# Changes to a minibinder against spermidine N(1)-acetyltransferase

The target was a bacterial spermidine N(1)-acetyltransferase.

Target sequence: MKTPFIIGEKIYFRAVEMDDANLLLRCNNQPEVRETFFIAFPSNINRQELDIKNLYDRQDYIPFIICEKETDRAVGITAFHRVDLVSRAAVFSIRIADPADWGKGFGGEATRMMLKYGFDQLNLNRIQLVVSTENERGHRAYLKSGFVQEGIMRQAMYHHDRYSDFYLMSILREEYYKHGGLK

Starting binder sequence: MFRAMLDYLYRNAARMSDEELMEFQKALIEYAESEGGKDVNSDELNAAHSYIMMELMMRYARRRR

Folding the sequences together gives this model.
């Protein structure tokens, strides 16, 4: 394992490295990703040549590369965005790069690991996300992970010559622990 | 032009209304589809869309709490 930060059952998390640029490119160039299923982490958008080098200069952004333990293969990226330690809240994103890796439990395990990290280590109270109403797979996965739908952001994004709707979903600290986080 | 649009967004997003953010997101797509947009980086476009979505989401969530 390459310098693991959090170790799970099938996967582990590590920091983003320069060699991950190809994985990130694949994540972003897939047709399914272009529908904005996840909140992509903003690299250093103002200066593209500083993307990965400056990634960790941001204090409100905490990304991890998701690696399969058996192979050390990088399979995706997950992150907290807009981390606000005063309000104890963050925005969650996750993306498994290749469709061939979907259905192996990587997304679900990574989500559980991020919830544990966010609530146990970062002392967050609220973890939230948006997901396109067209992304049934993502929506079901978040419900299964304990996220609660709070509403629908109507016509929130323009793409493909039309507007699309997004679910707002969240999970609260007390809901996480009631569901067995400490137990 | 595209980089200037990104710079403007990231400097000014906090002061833009929901409607201005939605119009700016549409303008980014229209620029990317134009003749001038051949050198638009798709990663940067996707990141800008996600950034606008996060901003709108944070505003929506604050209004509901």
């Amino acid at each position: 394992m390459k310098t693991p930060f959090i170790i799970g059952e099938k996967i582990y998390f590590r920091a983003v490295e320069m060699d991950d640029a190809n994985l990130l490119l694949r994540c972003n160039n897939q047709p399914e990703v272009r529908e904005t299923f996840f909140i992509a982490f903003p690299s250093n958008i103002n200066r593209q040549e500083l993307d990965i080098k400056n990634l960790y200069d941001r204090q409100d952004y905490i990304p991890f590369i998701i690696c399969e333990k058996e192979t050390d293969r990088a399979v995706g990226i997950t992150a907290f965005h807009r981390v606000d330690l005063v309000s104890r809240a963050a925005v969650f994103s996750i993306r498994i790069a290749d469709p061939a890796d979907w259905g192996k439990g990587f997304g679900g395990e990574a989500t559980r690991m991020m919830l544990k990290y966010g609530f146990d280590q970062l002392n967050l109270n609220r973890i939230q996300l948006v997901v396109s109403t067209e992304n049934e797979r993502g929506h079901r996965a978040y419900l299964k992970s304990g996220f609660v739908q709070e509403g629908i952001m109507r016509q929130a994004m323009y793409h493909h010559d039309r507007y699309s709707d997004f679910y707002l979903m969240s999970i609260l600290r007390e809901e996480y622990y009631k569901h067995g986080g400490l137990k | 032009m595209f980089r200037a649009m990104l710079d403007y967004l990231y400097r000014n997003a906090a002061r833009m209304s929901d409607e201005e953010l939605m119009e700016f997101q549409k303008a980014l797509i229209e620029y990317a589809e134009s003749e001038g947009g051949k050198d638009v980086n798709s990663d940067e476009l996707n990141a800008a869309h996600s950034y606008i979505m996060m901003e709108l989401m944070m505003r929506y969530a604050r209004r509901r709490r």

Every structure and every effect on binding described here was computed, and none was measured in an experiment.

## 1. Glu44→Leu

The binder's Glu44, on helix 3, had no lasting contact with the target. With Glu44→Leu, the binder's predicted hold loosened, so the starting design remained the incumbent, the best design so far.

The mutant could not be placed reliably on the target, which left no contacts to explain the loss.

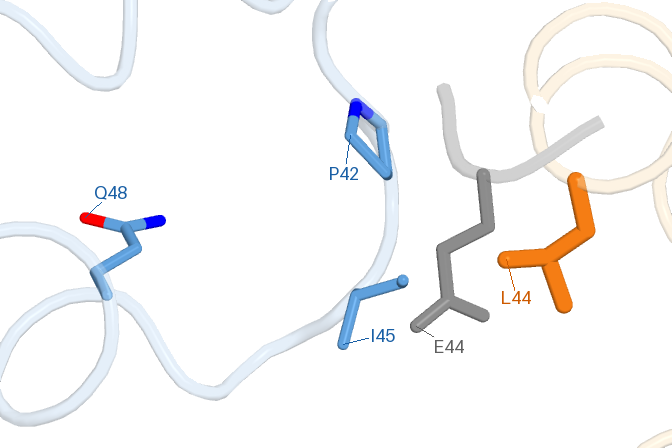
The binder's Glu44→Leu change, with the old side chain in gray, the new one in orange, and target residues Pro42, Ile45 and Gln48 in blue. Throughout, dashed lines are the polar contacts of just the one model drawn; a bond that most other predictions lack is treated as absent in the text.

## 2. Met58→Ile

Further along helix 3, the binder's Met58 only grazed target Arg82, Val91 and Gln128. The Met58→Ile mutant was predicted to bind more tightly than the incumbent and took its place.

Ile58 settled against target Arg82. Isoleucine is branched and less flexible than methionine, so it may have offered a steadier surface to the hydrocarbon stretch of the arginine side chain.

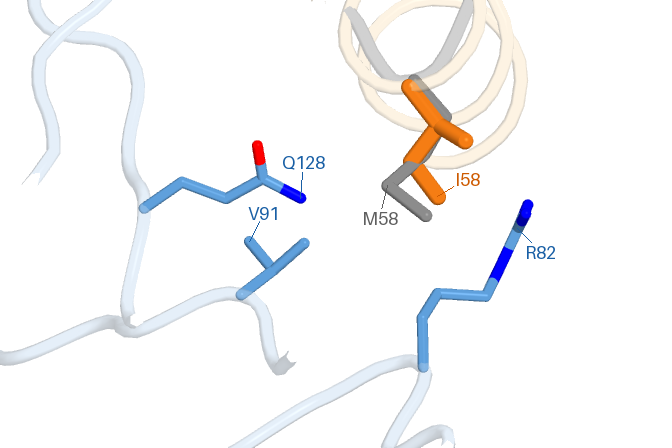
The binder's Met58→Ile change, with target Arg82, Val91 and Gln128.

## 3. Glu23→Phe

On helix 2, the binder's Glu23 made only slight contact with target Tyr163. Glu23→Phe was predicted to disfavor complex formation strongly and was dropped.

No trustworthy arrangement of the complex emerged, so the cause stayed unclear. A nearby tyrosine was evidently not enough to make an aromatic ring useful here.

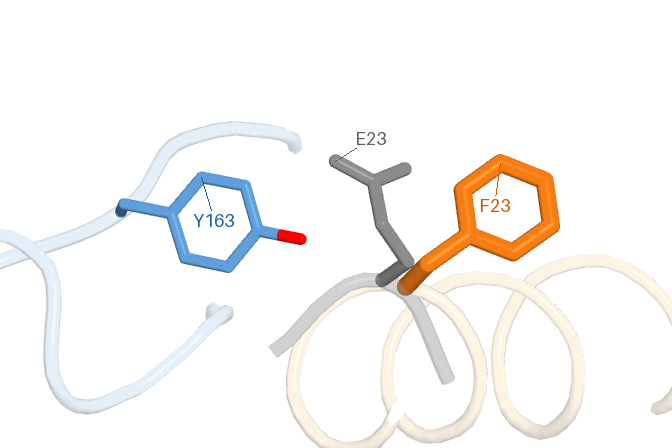
The binder's Glu23→Phe change, with target Tyr163.

## 4. Met22→Lys

The binder's Met22, also on helix 2, brushed target Arg154 and Gln155. The modeled complex suggested that Met22→Lys tightened binding relative to the incumbent, and the change was kept.

Lys22 formed a hydrogen bond to the backbone of target Arg154, and binder Met57 gained packing against target Gln128. The new bond probably helped. Although both residues are positively charged, a lysine can donate a hydrogen bond to an arginine's backbone carbonyl.

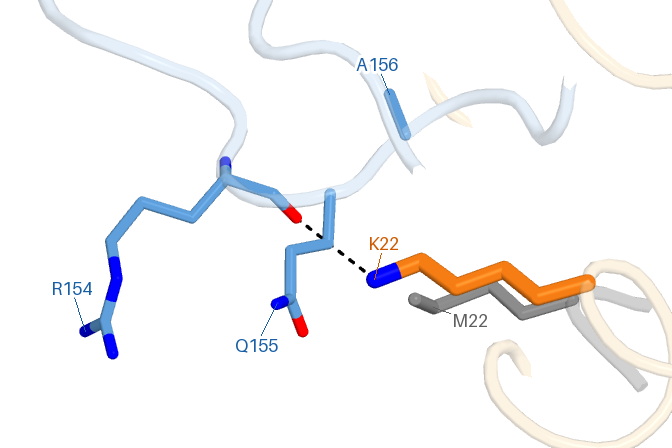
The binder's Met22→Lys change, with target Arg154, Gln155 and Ala156.

## 5. Asp43→Phe + His49→Arg

Both changes lay on binder helix 3. Asp43 rested against target Ser43 and hydrogen-bonded to its side chain and backbone, while binder His49 lay against target Met157. With Asp43→Phe + His49→Arg, the computed hold on the target tightened, and both changes were carried forward.

Phe43 nestled among target Leu24, Leu25, Asn28 and Ile45, and Arg49 hydrogen-bonded to the backbone of target Arg34. Binder Ser42 and Asn46 also gained hydrogen bonds to target Asn28. Covering a largely nonpolar patch with a ring plausibly contributed, but neither change was tried alone, so the credit could not be divided.

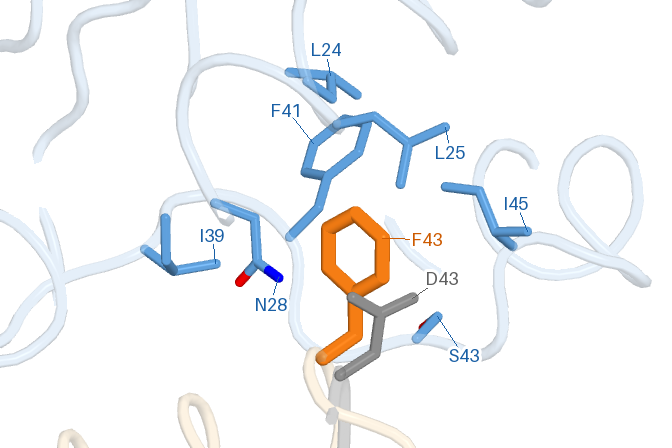
The binder's Asp43→Phe change, with target residues including Leu24, Leu25, Asn28, Ser43 and Ile45.

## 6. Ser42→Pro + Ala61→Pro

Near opposite ends of helix 3, binder Ser42 hydrogen-bonded to target Asn28, and binder Ala61 lightly touched target Arg126, Gln128 and Leu168. The double mutant was predicted to bind more loosely than the incumbent and was set aside.

Pro42 merely skimmed target Asn28, as Pro61 did target Arg126. Binder Ile58 lost its packing with target Arg82, and binder Tyr60 its bond to the backbone of target Ile152, although binder Arg65 no longer sat near the like-charged target Arg126. Proline lacks both serine's hydroxyl and the backbone NH that helices rely on, so the lost bond, a distorted helix or both could have been responsible.

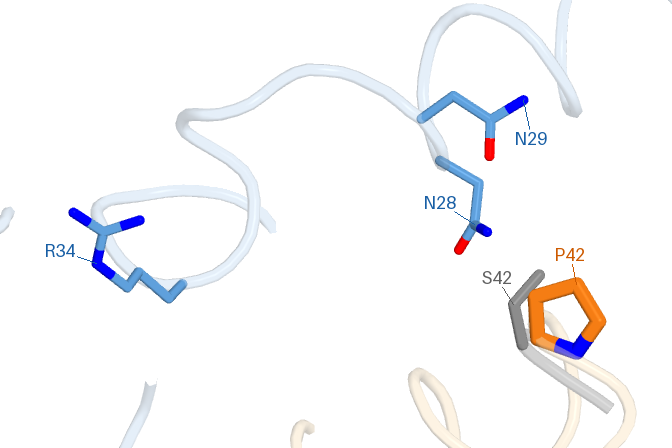
The binder's Ser42→Pro change, with target Asn28, Asn29 and Arg34.

## 7. Lys26→Arg

The binder's Lys26, on helix 2, leaned on target Tyr158. Lys26→Arg was predicted to leave complex formation essentially unaffected, so lysine stayed.

Arg26 lay against the same tyrosine, suggesting that either long, positive side chain could serve. A hydrogen bond appeared between binder Ser50 and the backbone of target Phe38, without a clear net benefit.

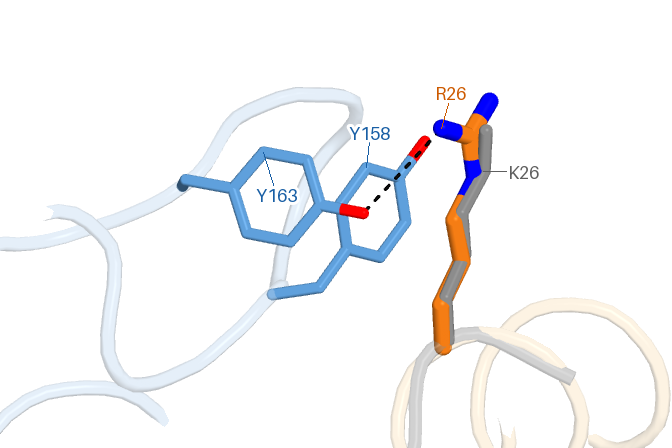
The binder's Lys26→Arg change, with target Tyr158 and Tyr163.

## 8. Ile29→Val + Tyr51→Phe

Binder Ile29, on helix 2, packed against target Tyr158, and the backbone of binder Tyr51, on helix 3, hydrogen-bonded to target Arg82. The modeled complex indicated tighter binding with Ile29→Val + Tyr51→Phe, and this mutant became the incumbent.

Val29 contacted both Tyr158 and His159 of the target. Phe51 kept the backbone bond and added packing against target Arg82. Each side chain was slightly smaller than before, which may have allowed a closer fit, but their separate contributions were unknown.

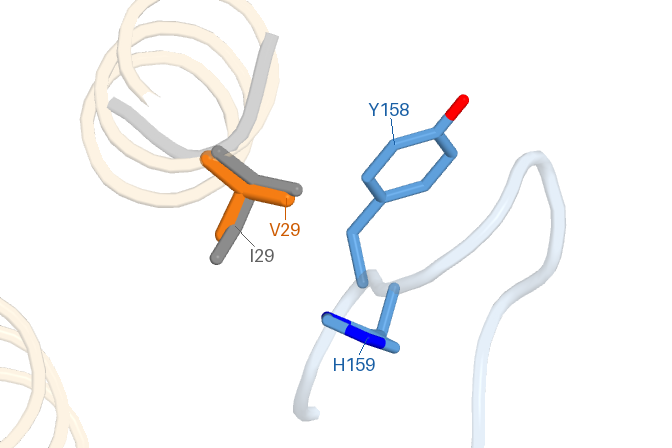
The binder's Ile29→Val change, with target Tyr158 and His159.

## 9. Ser50→Tyr + Met53→Arg

In the middle of helix 3, binder Ser50 touched target Phe37 and hydrogen-bonded to the backbone of target Phe38. Binder Met53 was surrounded by target Phe37, Val130, Ala156, Met157 and Phe166. Together, the changes were predicted to disfavor complex formation heavily, and neither was kept.

The mutant's position on the target was too uncertain to read contacts from. Tyrosine may have been too bulky for the serine's space, and arginine would have brought a charge into a nonpolar pocket. Either might have sufficed.

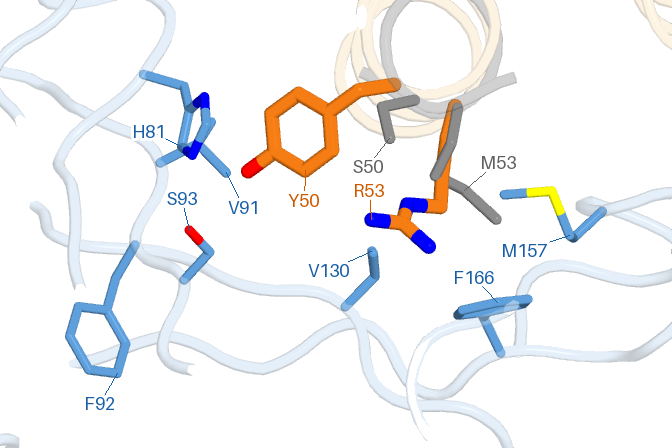
The binder's Ser50→Tyr + Met53→Arg changes, with target residues including His81, Val91, Val130, Met157 and Phe166.

## 10. Met54→Leu

The binder's Met54, on helix 3, sat against target His81, Arg82 and Val91. With Met54→Leu, the predicted hold was about the same, and the incumbent stood.

Leu54 kept those partners, so the site appeared to tolerate another nonpolar residue of similar size. Binder Phe51 lost its backbone bond to target Arg82, and binder Met53 its contact with target Ala156, at no evident overall cost.

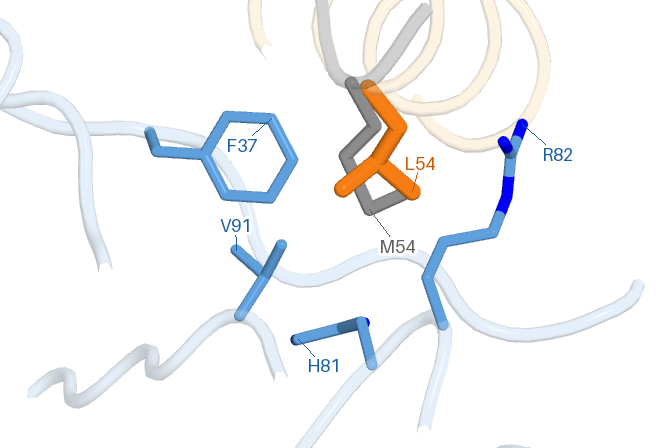
The binder's Met54→Leu change, with target Phe37, His81, Arg82 and Val91.

## 11. Glu30→Arg

The binder's Glu30, on helix 2, scarcely reached target Tyr158. In predicted binding, the Glu30→Arg mutant was on par with the incumbent, and it was not adopted.

Arg30 did form a hydrogen bond to target Tyr158. Its value may have been offset by the cost of displacing water and ordering a flexible side chain.

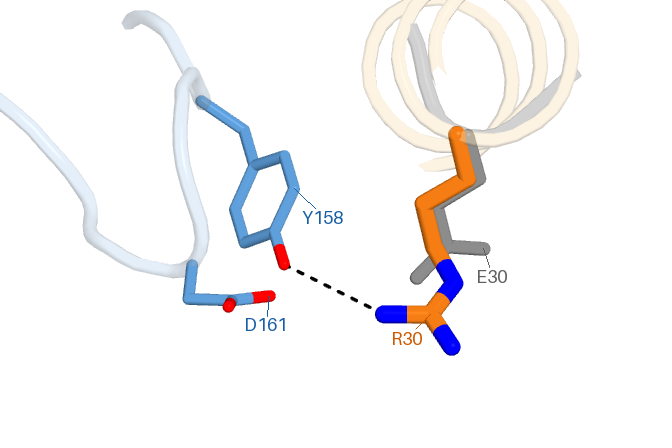
The binder's Glu30→Arg change, with target Tyr158 and Asp161.

## 12. Ser42→Tyr

In the incumbent, Ser42 on helix 3 still hydrogen-bonded to target Asn28. Modeling suggested that Ser42→Tyr loosened binding, so serine was retained.

Tyr42 found no stable partner. Binder Asn46 lost its own bond to target Asn28, binder Phe43 left target Leu24, and binder Met54 left target Val91. Binder Glu33 also came near the similarly negative target Asp161. Both mutants that replaced Ser42 lost its hydrogen bond and fared worse, hinting that a small polar residue suited this spot.

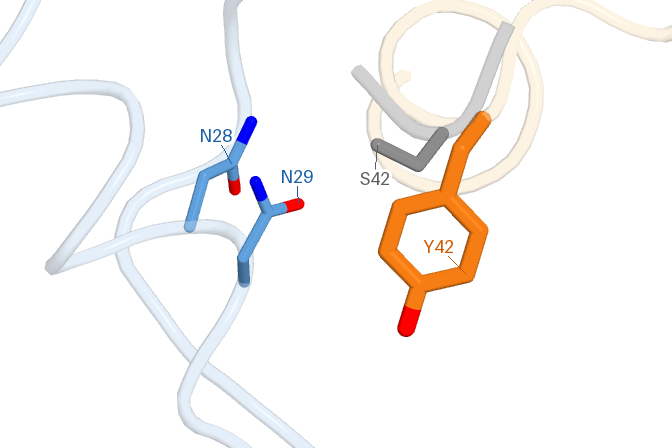
The binder's Ser42→Tyr change, with target Asn28 and Asn29.

## 13. Val29→Arg + Ser50→Val

Binder Val29 lay against target Tyr158 and His159, while binder Ser50 met target Phe37 and bonded to the backbone of target Phe38. With Val29→Arg + Ser50→Val, the computed hold loosened sharply, and the pair was discarded.

Arg29 retained only target Tyr158. Val50 packed against target Phe38 and Ile39 but had no hydroxyl for the hydrogen bond, and binder Phe51 lost its backbone bond to target Arg82. Removing Ser50 again coincided with a large loss, though each time an accompanying change could have been to blame.

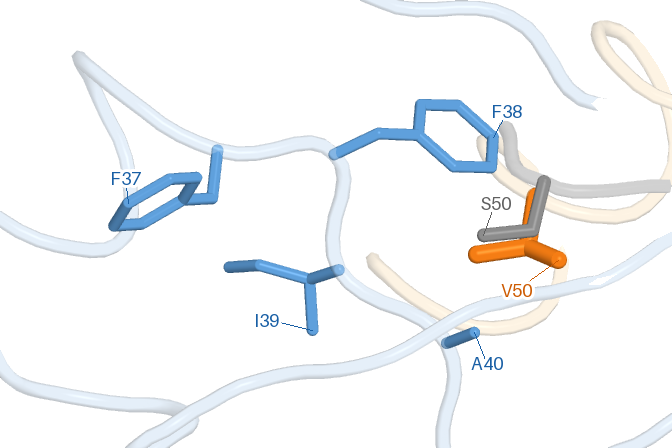
The binder's Ser50→Val change, with target Phe37, Phe38, Ile39 and Ala40.

## 14. Ile52→Phe + Ile58→Lys

On helix 3, binder Ile52 rested on target Met157, and binder Ile58 on target Arg82. This mutant was expected to bind far more weakly than the incumbent and went no further.

Phe52 made no persistent contact, and Lys58 only grazed target Arg82. That arginine also lost its salt bridge with binder Glu55 and its bond to the backbone of binder Phe51, while binder Ser42 lost its bond to target Asn28. New contacts from binder Lys22 to target Gln155 and Tyr163 did not compensate. Repulsion between Lys58 and the target arginine was a plausible cause, but the bulkier Phe52 could also have contributed.

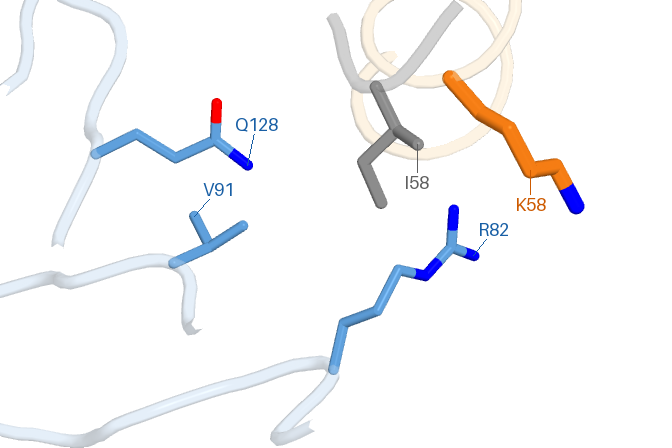
The binder's Ile58→Lys change, with target Arg82, Val91 and Gln128.

## 15. Glu30→Pro + Arg65→Lys

Binder Glu30 had only marginal contact with target Tyr158, and Arg65, in the binder's terminal loop, lay close to the like-charged target Arg126. Glu30→Pro + Arg65→Lys was computed to make complex formation much less favorable, and the incumbent remained.

Neither new residue engaged the target consistently. Binder Arg49 gained packing with target Met157, while binder Met54 lost contact with target Val91. These shifts hardly explained so large a drop. Since arginine had been tolerated at binder position 30, disruption of helix 2 by proline was a reasonable but unproven inference.

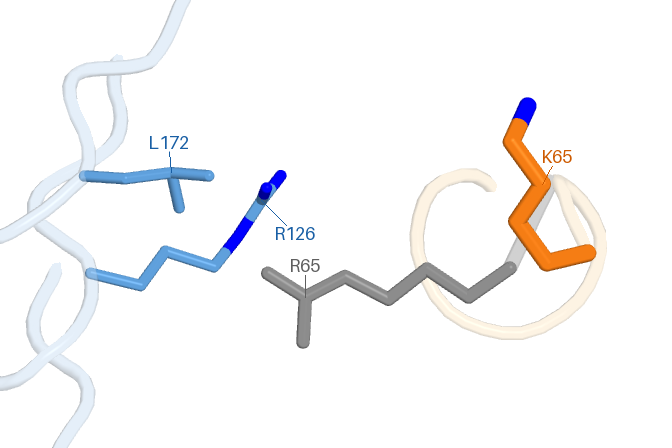
The binder's Arg65→Lys change, with target Arg126 and Leu172.

## 16. Lys26→Ile + Phe51→Trp

Binder Lys26 lay against target Tyr158, and binder Phe51 held target Arg82 through packing and a backbone hydrogen bond. The modeled complex pointed to much looser binding with Lys26→Ile + Phe51→Trp, so neither change was taken up.

Ile26 contacted target Tyr158 and Tyr163, and Trp51 preserved both interactions with target Arg82, but binder Val29 lost its packing against target Tyr158. The branched isoleucine or the larger ring may have disturbed the fit, though the contacts did not account for the size of the effect.

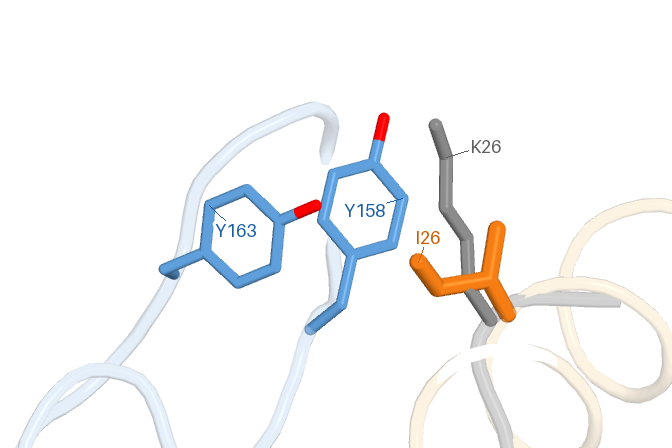
The binder's Lys26→Ile change, with target Tyr158 and Tyr163.

## The best design and what the target favored

The best design was mutant 8, which carried Met22→Lys + Ile29→Val + Asp43→Phe + His49→Arg + Tyr51→Phe + Met58→Ile. It was predicted to bind far better than the starting design, and its interface was modeled with confidence.

Final binder sequence: MFRAMLDYLYRNAARMSDEELKEFQKALVEYAESEGGKDVNSFELNAARSFIMMELMIRYARRRR

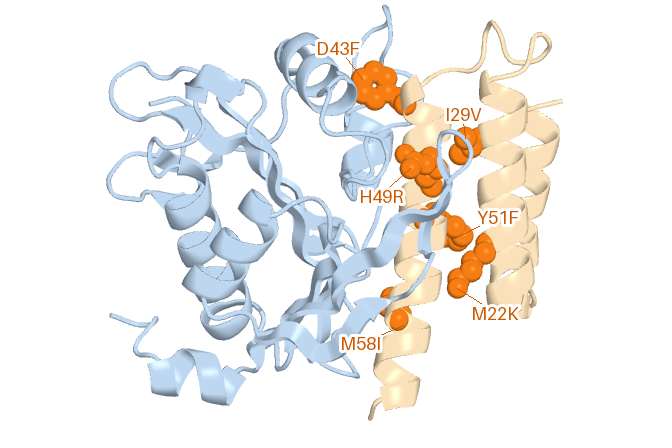
The whole final complex, with the target in pale blue, the binder in pale orange, and the side chains that differ from the start as orange spheres.

The predictions favored a largely nonpolar face on binder helix 3. Met53, Met54, Met57 and Tyr60 covered a surface that included target Val91, Val130, Met153, Phe166 and Leu168, and leucine served about equally well at position 54. Binder Met57 and Tyr60 were never varied, so their importance rested on contacts alone. Around target Arg82, the preferred binder offered phenylalanine at 51, a negative charge at 55 (also never varied) and isoleucine at 58.

Earlier in that helix, the favored combination placed an aromatic ring at 43 against target Leu24, Leu25 and Ile45. It had small hydrogen-bonding side chains at 42, 46 and 50, and an arginine at 49 reaching the target backbone. On binder helix 2, the predictions favored lysine at 22 for the backbone of target Arg154, while Gln25, a long positive residue at 26 and valine at 29 gathered around target Tyr158.

The predictions argued against leucine at binder position 44, phenylalanine at 23 and tyrosine at 42. Less certainly, because the changes came in pairs, they also argued against prolines in the binder's helices, replacement of Ser50, positive charges at 29, 53 or 58, isoleucine at 26, and added bulk at 51 or 52.